Client: The site I want to bind is a mixed surface. An exposed strand offers its backbone for pairing, greasy side chains sit next to it, and lysines and an acidic residue lie close by. How does a binder bury the grease without leaving the charges and the strand unsatisfied? The target is the LpdD-like chaperone-like domain-containing protein from Eubacteriales, and the binder is a nanobody.
Target: MDLEVKVGSAPCAVRLILTTTQGRGLCGFLTGGEAHVGGVAYAVPRPKSSGEGLIADLSTICGPGHKDVYAAQTVAKQLCLATNETVCICAGLHLDHASQAQIKEMMDNCTQAAQQAAEAYKKMGGQ
Starting nanobody: QVQLQESGGGLVQAGGSLRLSCAASGSSLSRYPVGWYRQAPGKEREQVAGIFTENVTAYADSVKGRFTISRDNDTVYLQMNSLKPEDTAVYYCAATGKDELFKERNAAYWGQGTQVTVSS

Here is the predicted structure of the unmutated complex.
């Protein structure tokens, strides 16, 4: 089943569509404002060499907008660490003439979307 | 104790729309994940949609883009658009406890089912 998570209100609302694979990875599209393909992040979970816990090994593909890849890697890392699964996130976030406060609000909404997606995924019996 | 009642089923032509409702009595559904399930004759029951909060929903691939689950207080809805003959089934709503996994086997409260028939 696919998950859909919406956080926030216009103009700073974000939407995460997340496709699941029965424990073999998560693939998502993170959008806000004018949806597009702006950046991609890929996170792989790895046990810490020092003991308990996970590290997320990140790779990114950056389009012209630095904010999109930053949002993608934040969400991919958060989901990867929360679920112990490989995660791929494509992000496209754009508001015309966005203030610094609106940019921060959209980024906070992305973090909340990842948290709510992880919680729902775990309730579905995911890792 | 929660009792669930489905309504809104019926006969519709392919390409048409129906809106199913799942009403609760006895207690609020707002604290429970709710799923819509369907069972066609001779087939296993399958989950088609689920709602965790008004902002967190899930869909089976077979209905994604055509069906929308929503919640208004103690009523859960399933808007079914672009209906196909393959959508013909008895549709059930079911609620799962907040501390249980959201799976069919953990659903504690079931409705009686409502028939949806899509003619070609």

Consultant: Number each chain sequentially as shown. The target's strand, Asp2 to Lys6, runs beside the binder's CDR2, whose Asn55, Thr57 and Tyr59 pair with it backbone to backbone. The target's Ala120, Lys123 and Met124 lie under CDR2 and CDR3, and the binder's Lys64 forms a salt bridge with the target's Asp2. Both the poses and the verdicts here are computed predictions; no experiment stands behind them.

Client: Start with CDR2. The binder's Ala58 rests on the target's Met1. What does the candidate A58Y do?

Consultant: Computed binding goes down, so the starting design remains the working design. Tyr58 reaches the target's Met1, Leu3 and Met124, and the binder's Asp61 gains a hydrogen bond to Met1's backbone. However, the binder's Gln47 loses Met1 and its Leu101 loses Gly125. The bulky ring probably costs more in neighboring contacts than it earns.

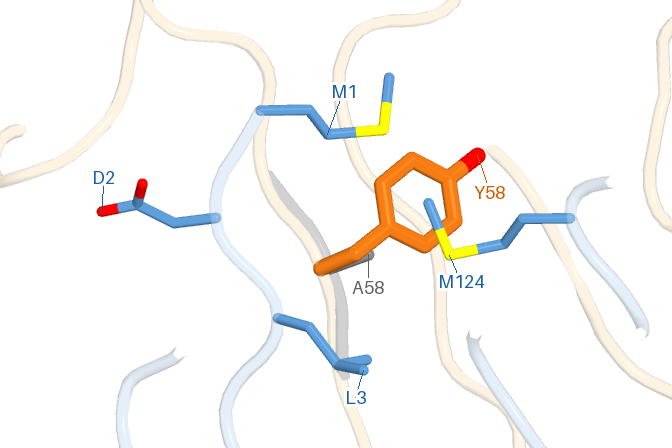
A58Y beside the target's Met1, Asp2, Leu3 and Met124, with the old side chain gray, the new one orange and the target's residues blue. Only one of the repeated predictions is pictured each time, with dashes for its possible hydrogen bonds; a bond that most other predictions lack is treated as absent in the text.

Client: Next door, the binder's Val56 lies against the target's Val5. What about V56N?

Consultant: That mutation is predicted to be very harmful, and the working design stands. The model offers no dependable pose, so there are no new contacts to read. A polar amide is probably a poor partner for the greasy Val5.

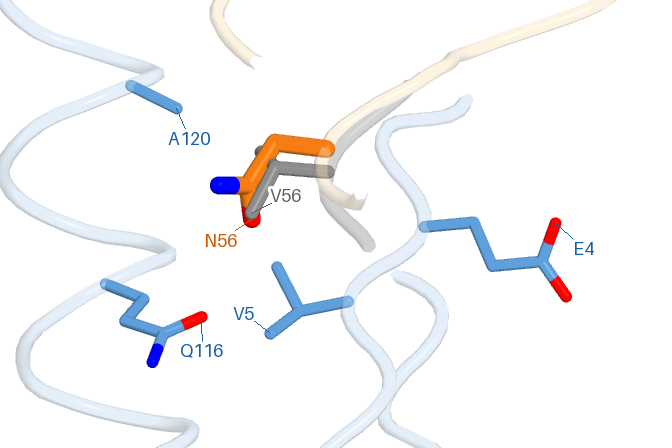
V56N near the target's Glu4, Val5, Gln116 and Ala120.

Client: Now a pair, T57D with K98L. The binder's Thr57 pairs through its backbone with the target's Glu4, and its Lys98, in CDR3, uses its backbone to hydrogen-bond the target's Lys123.

Consultant: The modelled interface deteriorates badly, with no trustworthy pose, and neither mutation is kept. Asp57 would put a negative charge near Glu4, which may repel it, but the pair doesn't show which mutation does the damage.

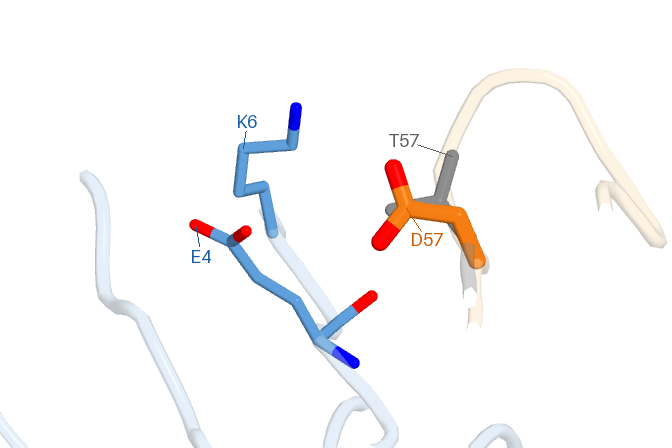
T57D near the target's Glu4 and Lys6.

Client: Then a triple: F52L, T53S and L101K. The binder's Phe52 covers the target's Ala120, Lys123 and Met124, Thr53 has no steady contact, and Leu101 sits on the target's Lys123 and Gly125.

Consultant: Predicted to be harmless: computed binding hardly moves, and the working design is unchanged. Leu52 keeps Ala120 and Met124 but gives up Lys123, while Ser53 only grazes the target's Gln116. Lys101 stays against Lys123, and its side chain hydrogen-bonds the backbone of the target's Lys122. The binder's Asn55 also gains a hydrogen bond to Gln116, and its Ala58 trades Met1 for Met124. Gains and losses may simply cancel.

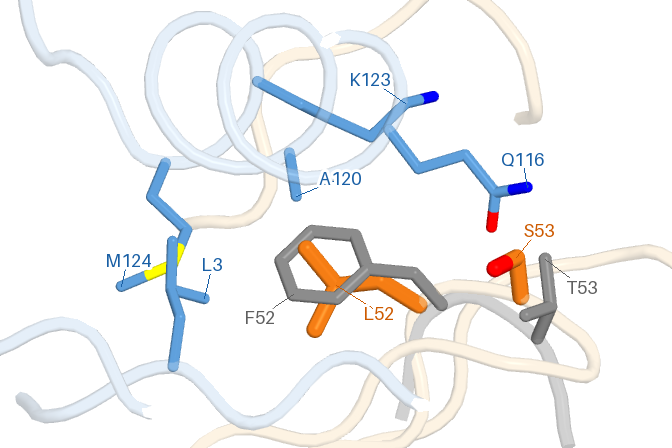
F52L and T53S near the target's Leu3, Gln116, Ala120, Lys123 and Met124.

Client: Back to position 58, with A58F, K98Y and K103S together. Ala58 touches the target's Met1, Lys98 bonds Lys123 through its backbone, and Lys103 makes slight contact with the target's Met124 and Gly125.

Consultant: Computed binding goes down sharply, and nothing is carried forward. Phe58 does cover Met1, Leu3 and Met124, and Tyr98 keeps the backbone bond. Ser103 loses its slight contact, the binder's Gln47 leaves Met1, and the whole pose shifts. These contacts don't fully explain so large a fall, nor do they single out a culprit.

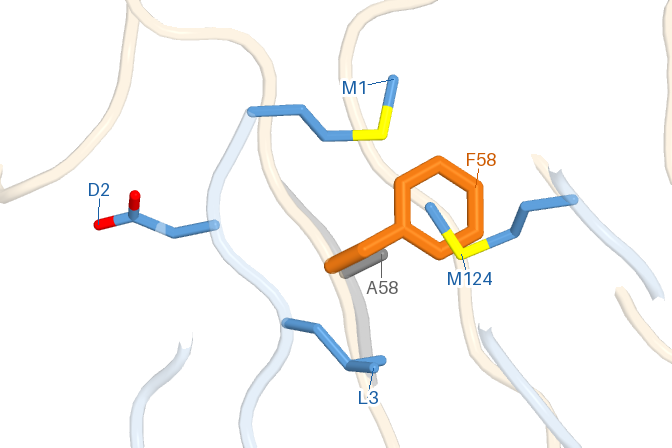
A58F near the target's Met1, Asp2, Leu3 and Met124.

Client: How does the candidate F52V plus F102I fare? Phe52 covers Ala120, Lys123 and Met124, and the binder's Phe102 pairs backbone to backbone with Lys123.

Consultant: Very harmful, by prediction, and the working design stays put. No reliable pose emerges. Both mutations replace an aromatic ring with a smaller side chain, so lost greasy surface is a plausible cause, though the two can't be separated.

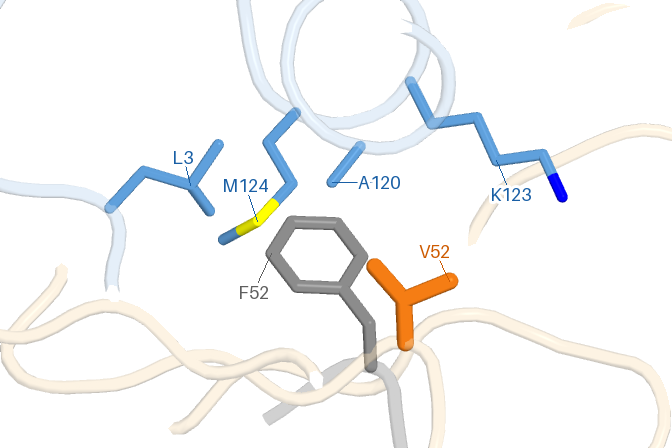
F52V near the target's Leu3, Ala120, Lys123 and Met124.

Client: Suppose the rings stay: F52Y, V56F and F102Y. The old residues cover Ala120, Lys123 and Met124, touch Val5, and pair with Lys123's backbone, respectively.

Consultant: Again the modelled interface deteriorates severely, without a usable pose, and the mutations are dropped. Tyr52 would bring a hydroxyl to a largely greasy patch, which is one possible cause among three.

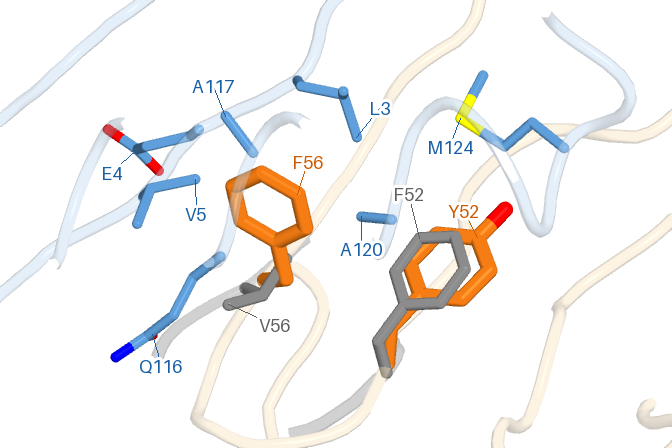
F52Y and V56F, laid onto the earlier design's pose, near the target's Leu3, Glu4, Val5, Gln116, Ala117, Ala120 and Met124.

Client: G50D and L101F come next. The binder's Gly50 lightly touches the target's Met1, and Leu101 rests on Lys123 and Gly125.

Consultant: Computed binding drops steeply, the pose can't be trusted, and the working design holds. Asp50 might sit uncomfortably near the target's acidic Asp2, but L101F could equally be to blame.

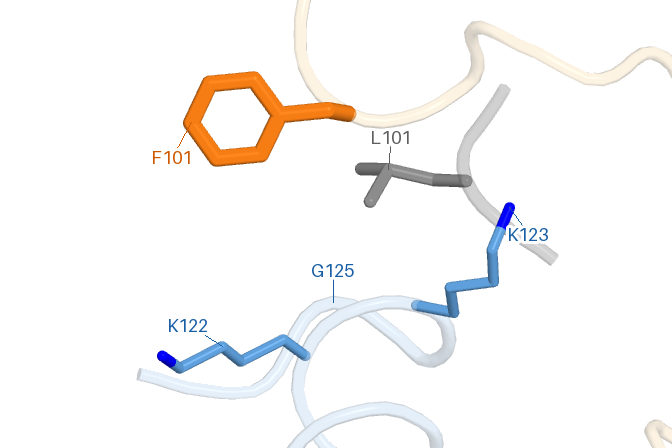
L101F, laid onto the earlier design's pose, near the target's Lys122, Lys123 and Gly125.

Client: And F52L, V56L and Y59R? Phe52 and Val56 make the greasy contacts already described, while the binder's Tyr59 pairs through its backbone with the target's Asp2.

Consultant: This combination is predicted to be very harmful, gives no dependable pose, and is not kept. F52L was harmless in earlier company, so suspicion leans toward the other two or the combination. Arg59 should attract Asp2, so simple charge doesn't explain the result.

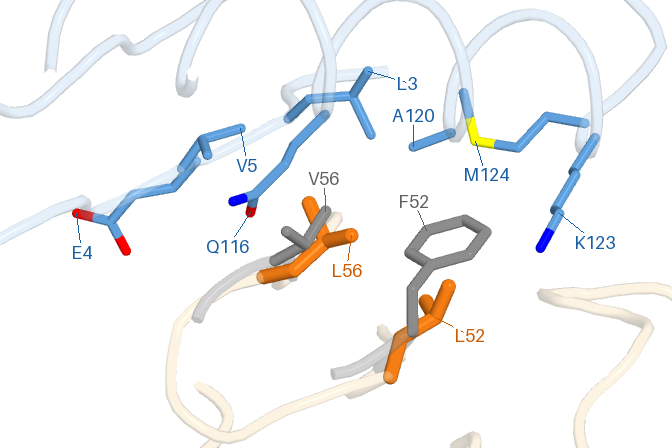
V56L and F52L near the target's Leu3, Glu4, Val5, Gln116, Ala120, Lys123 and Met124.

Client: Take Lys98 alone, then. With K98A, the long charged side chain disappears from a residue that bonds Lys123 through its backbone.

Consultant: Computed binding stays about level, so the working design is retained. Ala98 keeps the same backbone bond, although Phe52 loses its contact with Lys123. The lysine side chain itself probably contributes little.

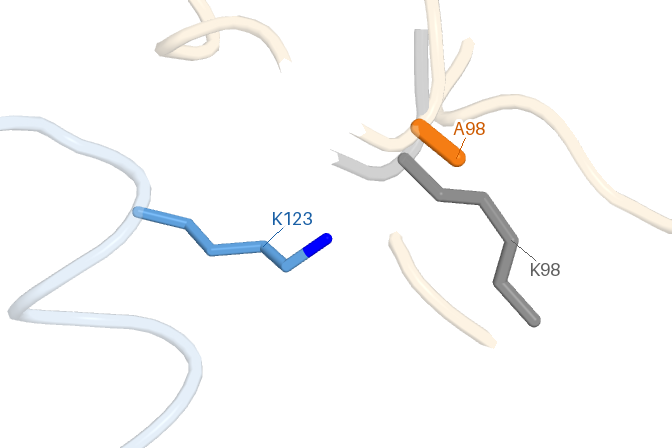
K98A near the target's Lys123.

Client: Phe102 alone, as F102D? It pairs with Lys123's backbone, and an acid near a lysine sounds attractive.

Consultant: The modelled interface deteriorates drastically, and Phe102 stays. Asp102 finds no steady contact. Ala58 also loses Met1, and both Lys98 and Leu101 lose Lys123. Any charge attraction evidently doesn't make up for the missing greasy ring.

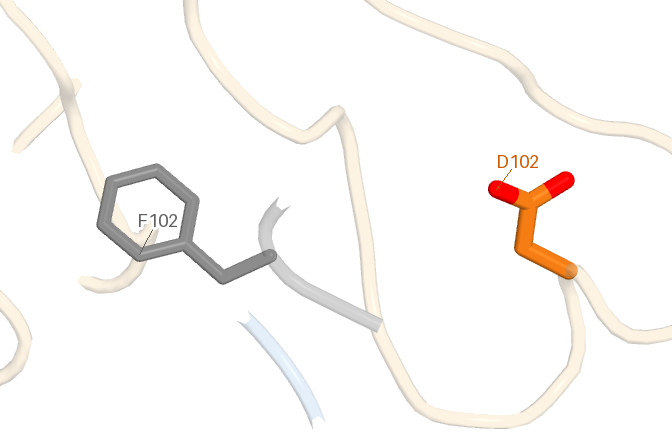
F102D with the old binder laid onto the new pose, where no target residue is close enough to be drawn.

Client: F52Y by itself adds one hydroxyl to the ring over Ala120, Lys123 and Met124. Is that tolerated?

Consultant: It is predicted to be very harmful, and the working design remains as it was. There is no reliable pose to inspect. The added polarity probably suits Ala120 and Met124 poorly.

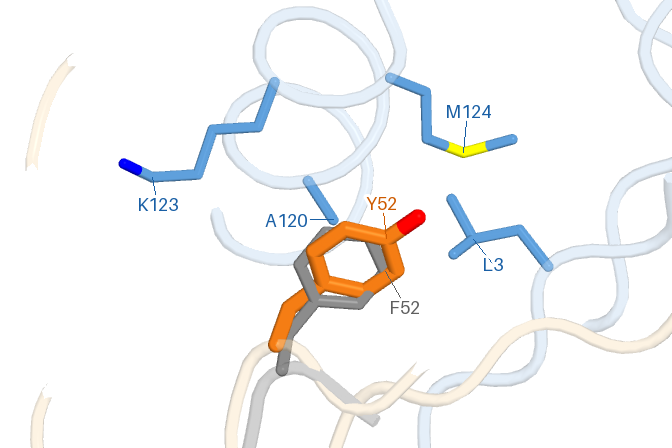
F52Y near the target's Leu3, Ala120, Lys123 and Met124.

Client: What of F52L with Y59H, where Phe52 covers that same patch and Tyr59 pairs with Asp2's backbone?

Consultant: Computed binding falls sharply; neither mutation is adopted. Leu52 keeps Ala120 and Met124, His59 keeps the backbone pairing, and Ala58 gains Leu3 and Met124. But Lys98 and Leu101 lose Lys123, and Leu101 also loses Gly125. The weakened CDR3 contact may explain the drop, though not which mutation causes it.

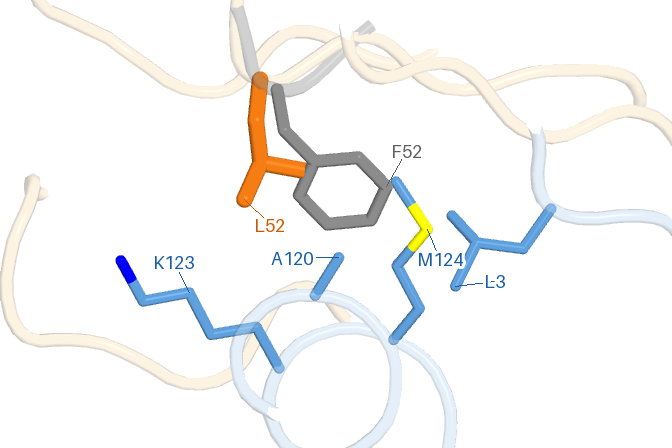
F52L near the target's Leu3, Ala120, Lys123 and Met124.

Client: Thr57 pairs with Glu4 through its backbone. What does the small trim T57S do?

Consultant: Computed binding goes up, and T57S enters the working design. Ser57 makes the same backbone pairing with Glu4, so the contacts don't show where the gain comes from.

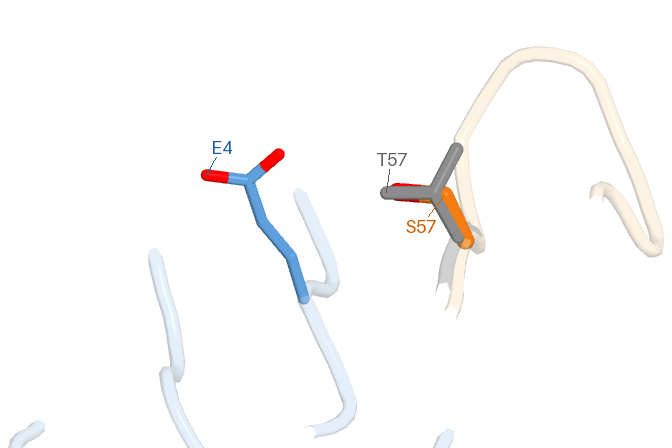
T57S near the target's Glu4.

Client: On top of that, try F52L with A58L. Phe52 covers Ala120, Lys123 and Met124, and Ala58 touches only Met1.

Consultant: The modelled interface improves, and both mutations are carried forward. Leu52 keeps Ala120 and Lys123, while Leu58 covers Met1, Leu3 and Met124. Asn55 gains a hydrogen bond to Gln116, and Asp61's side chain gains one to Met1's backbone. Leu58 probably adds greasy contact without a ring's bulk, but the pair shares the credit.

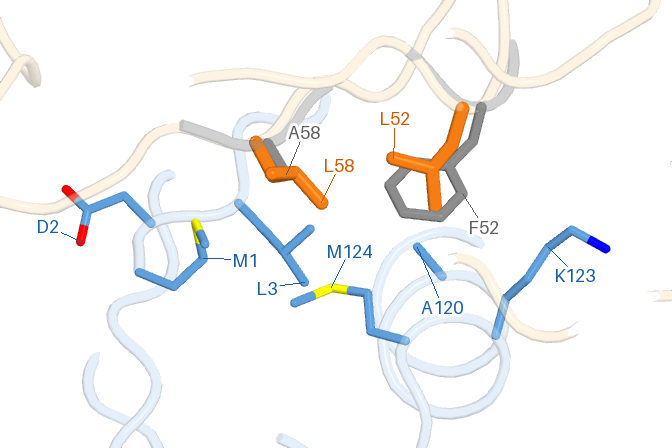
F52L and A58L near the target's Met1, Asp2, Leu3, Ala120, Lys123 and Met124.

Client: Now N55L, E100M and L101Y. Asn55 pairs with the backbone of the target's Lys6 and bonds Gln116, the binder's Glu100 bonds Lys123 through its backbone, and Leu101 rests on Lys123 and Gly125.

Consultant: Computed binding goes down steeply, and the working design keeps all three old residues. Leu55 retains the Lys6 pairing and lies on Gln116, Tyr101 touches Lys123 and Gly126, and Val56 gains Gln116 and Ala120. Met100, however, has no steady contact. Losing Glu100's bond and its negative charge near Lys123 may hurt, but the three aren't separated.

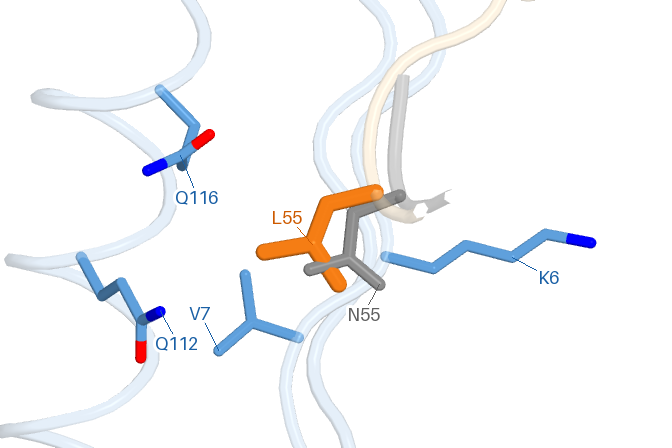
N55L near the target's Lys6, Val7, Gln112 and Gln116.

Client: Another triple: P33M, L52F and L101K. The binder's Pro33, in CDR1, barely meets Lys123, Leu52 covers Ala120 and Lys123, and Leu101 sits on Lys123 and Gly125.

Consultant: Computed binding goes up, and all three join the working design. Met33 now lies on Lys123, and Phe52 spans Leu3, Ala120, Lys123 and Met124. Lys101 touches Lys123 while its side chain bonds Lys122's backbone. Asn55 loses its bond to Gln116. Broader greasy contact probably helps, though the credit is shared.

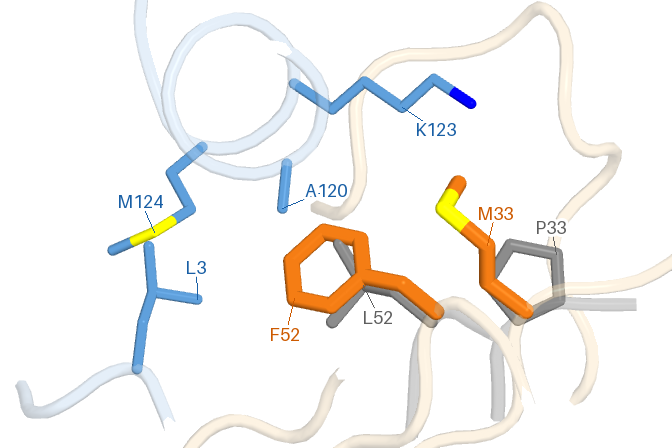
L52F and P33M near the target's Leu3, Ala120, Lys123 and Met124.

Client: And F52R with K101R, given the contacts Phe52 and Lys101 have just made?

Consultant: Computed binding goes down, so Phe52 and Lys101 stay. Arg52 keeps only Met124, and Arg101's side chain bonds Gly126's backbone instead. Asn55 gains Lys6, the binder's Asp99 gains a backbone bond to Lys123, and Phe102 gains Met124, but Met33 and Lys98 lose Lys123. Arg52 probably trades greasy contact for a positive charge near a lysine.

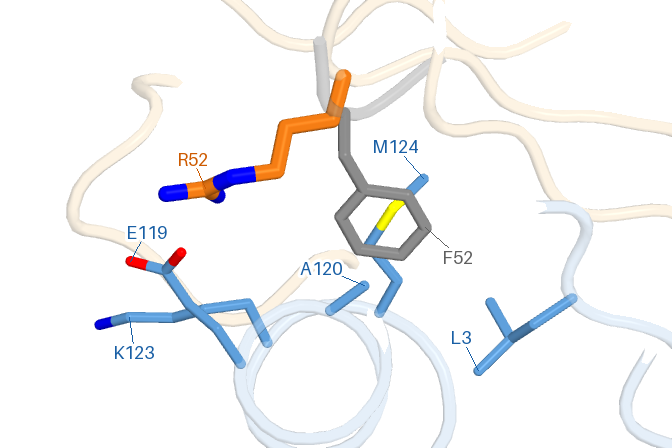
F52R near the target's Leu3, Glu119, Ala120, Lys123 and Met124.

Client: So which design comes out on top?

Consultant: The one carrying P33M, T57S, A58L and L101K, with Phe52 restored. It is predicted to bind far better than the start, with a confidently modelled interface.
Best design: QVQLQESGGGLVQAGGSLRLSCAASGSSLSRYMVGWYRQAPGKEREQVAGIFTENVSLYADSVKGRFTISRDNDTVYLQMNSLKPEDTAVYYCAATGKDEKFKERNAAYWGQGTQVTVSS

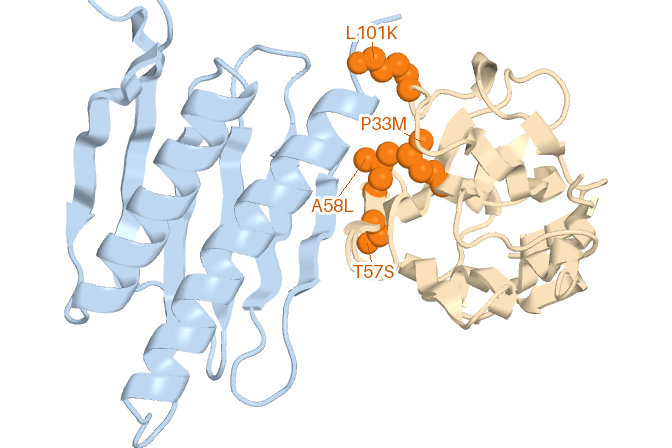
The whole complex, target pale blue and binder pale orange, with the side chains that differ from the start as orange spheres.

Client: What, then, does this target want from a binder?

Consultant: The predictions favor a CDR2 that pairs with the strand and buries grease beside it. Position 52 favors Phe: Tyr alone is very harmful, Leu depends on its company, and Arg fares worse alongside K101R. Position 56 favors Val over the polar Asn; Leu and Phe appear only in failed combinations. At 58, Leu looks best, though it arrived with F52L, while Tyr is harmful alone.

At 55, 57 and 59, preserve the backbone pairing with Lys6, Glu4 and Asp2. Ser57 is favored for reasons the contacts leave open, and replacements for Tyr59 have only failed in company. Keep Lys64 for its salt bridge with Asp2.

In CDR3, keep Phe102 and avoid Asp there. The side chain at 98 matters little, since Ala holds level. Lys101 and Met33 look useful around Lys122 and Lys123, but neither has been tested alone. Above all, avoid putting polar or charged groups where the target offers grease, and don't assume that more contacts mean better predicted binding.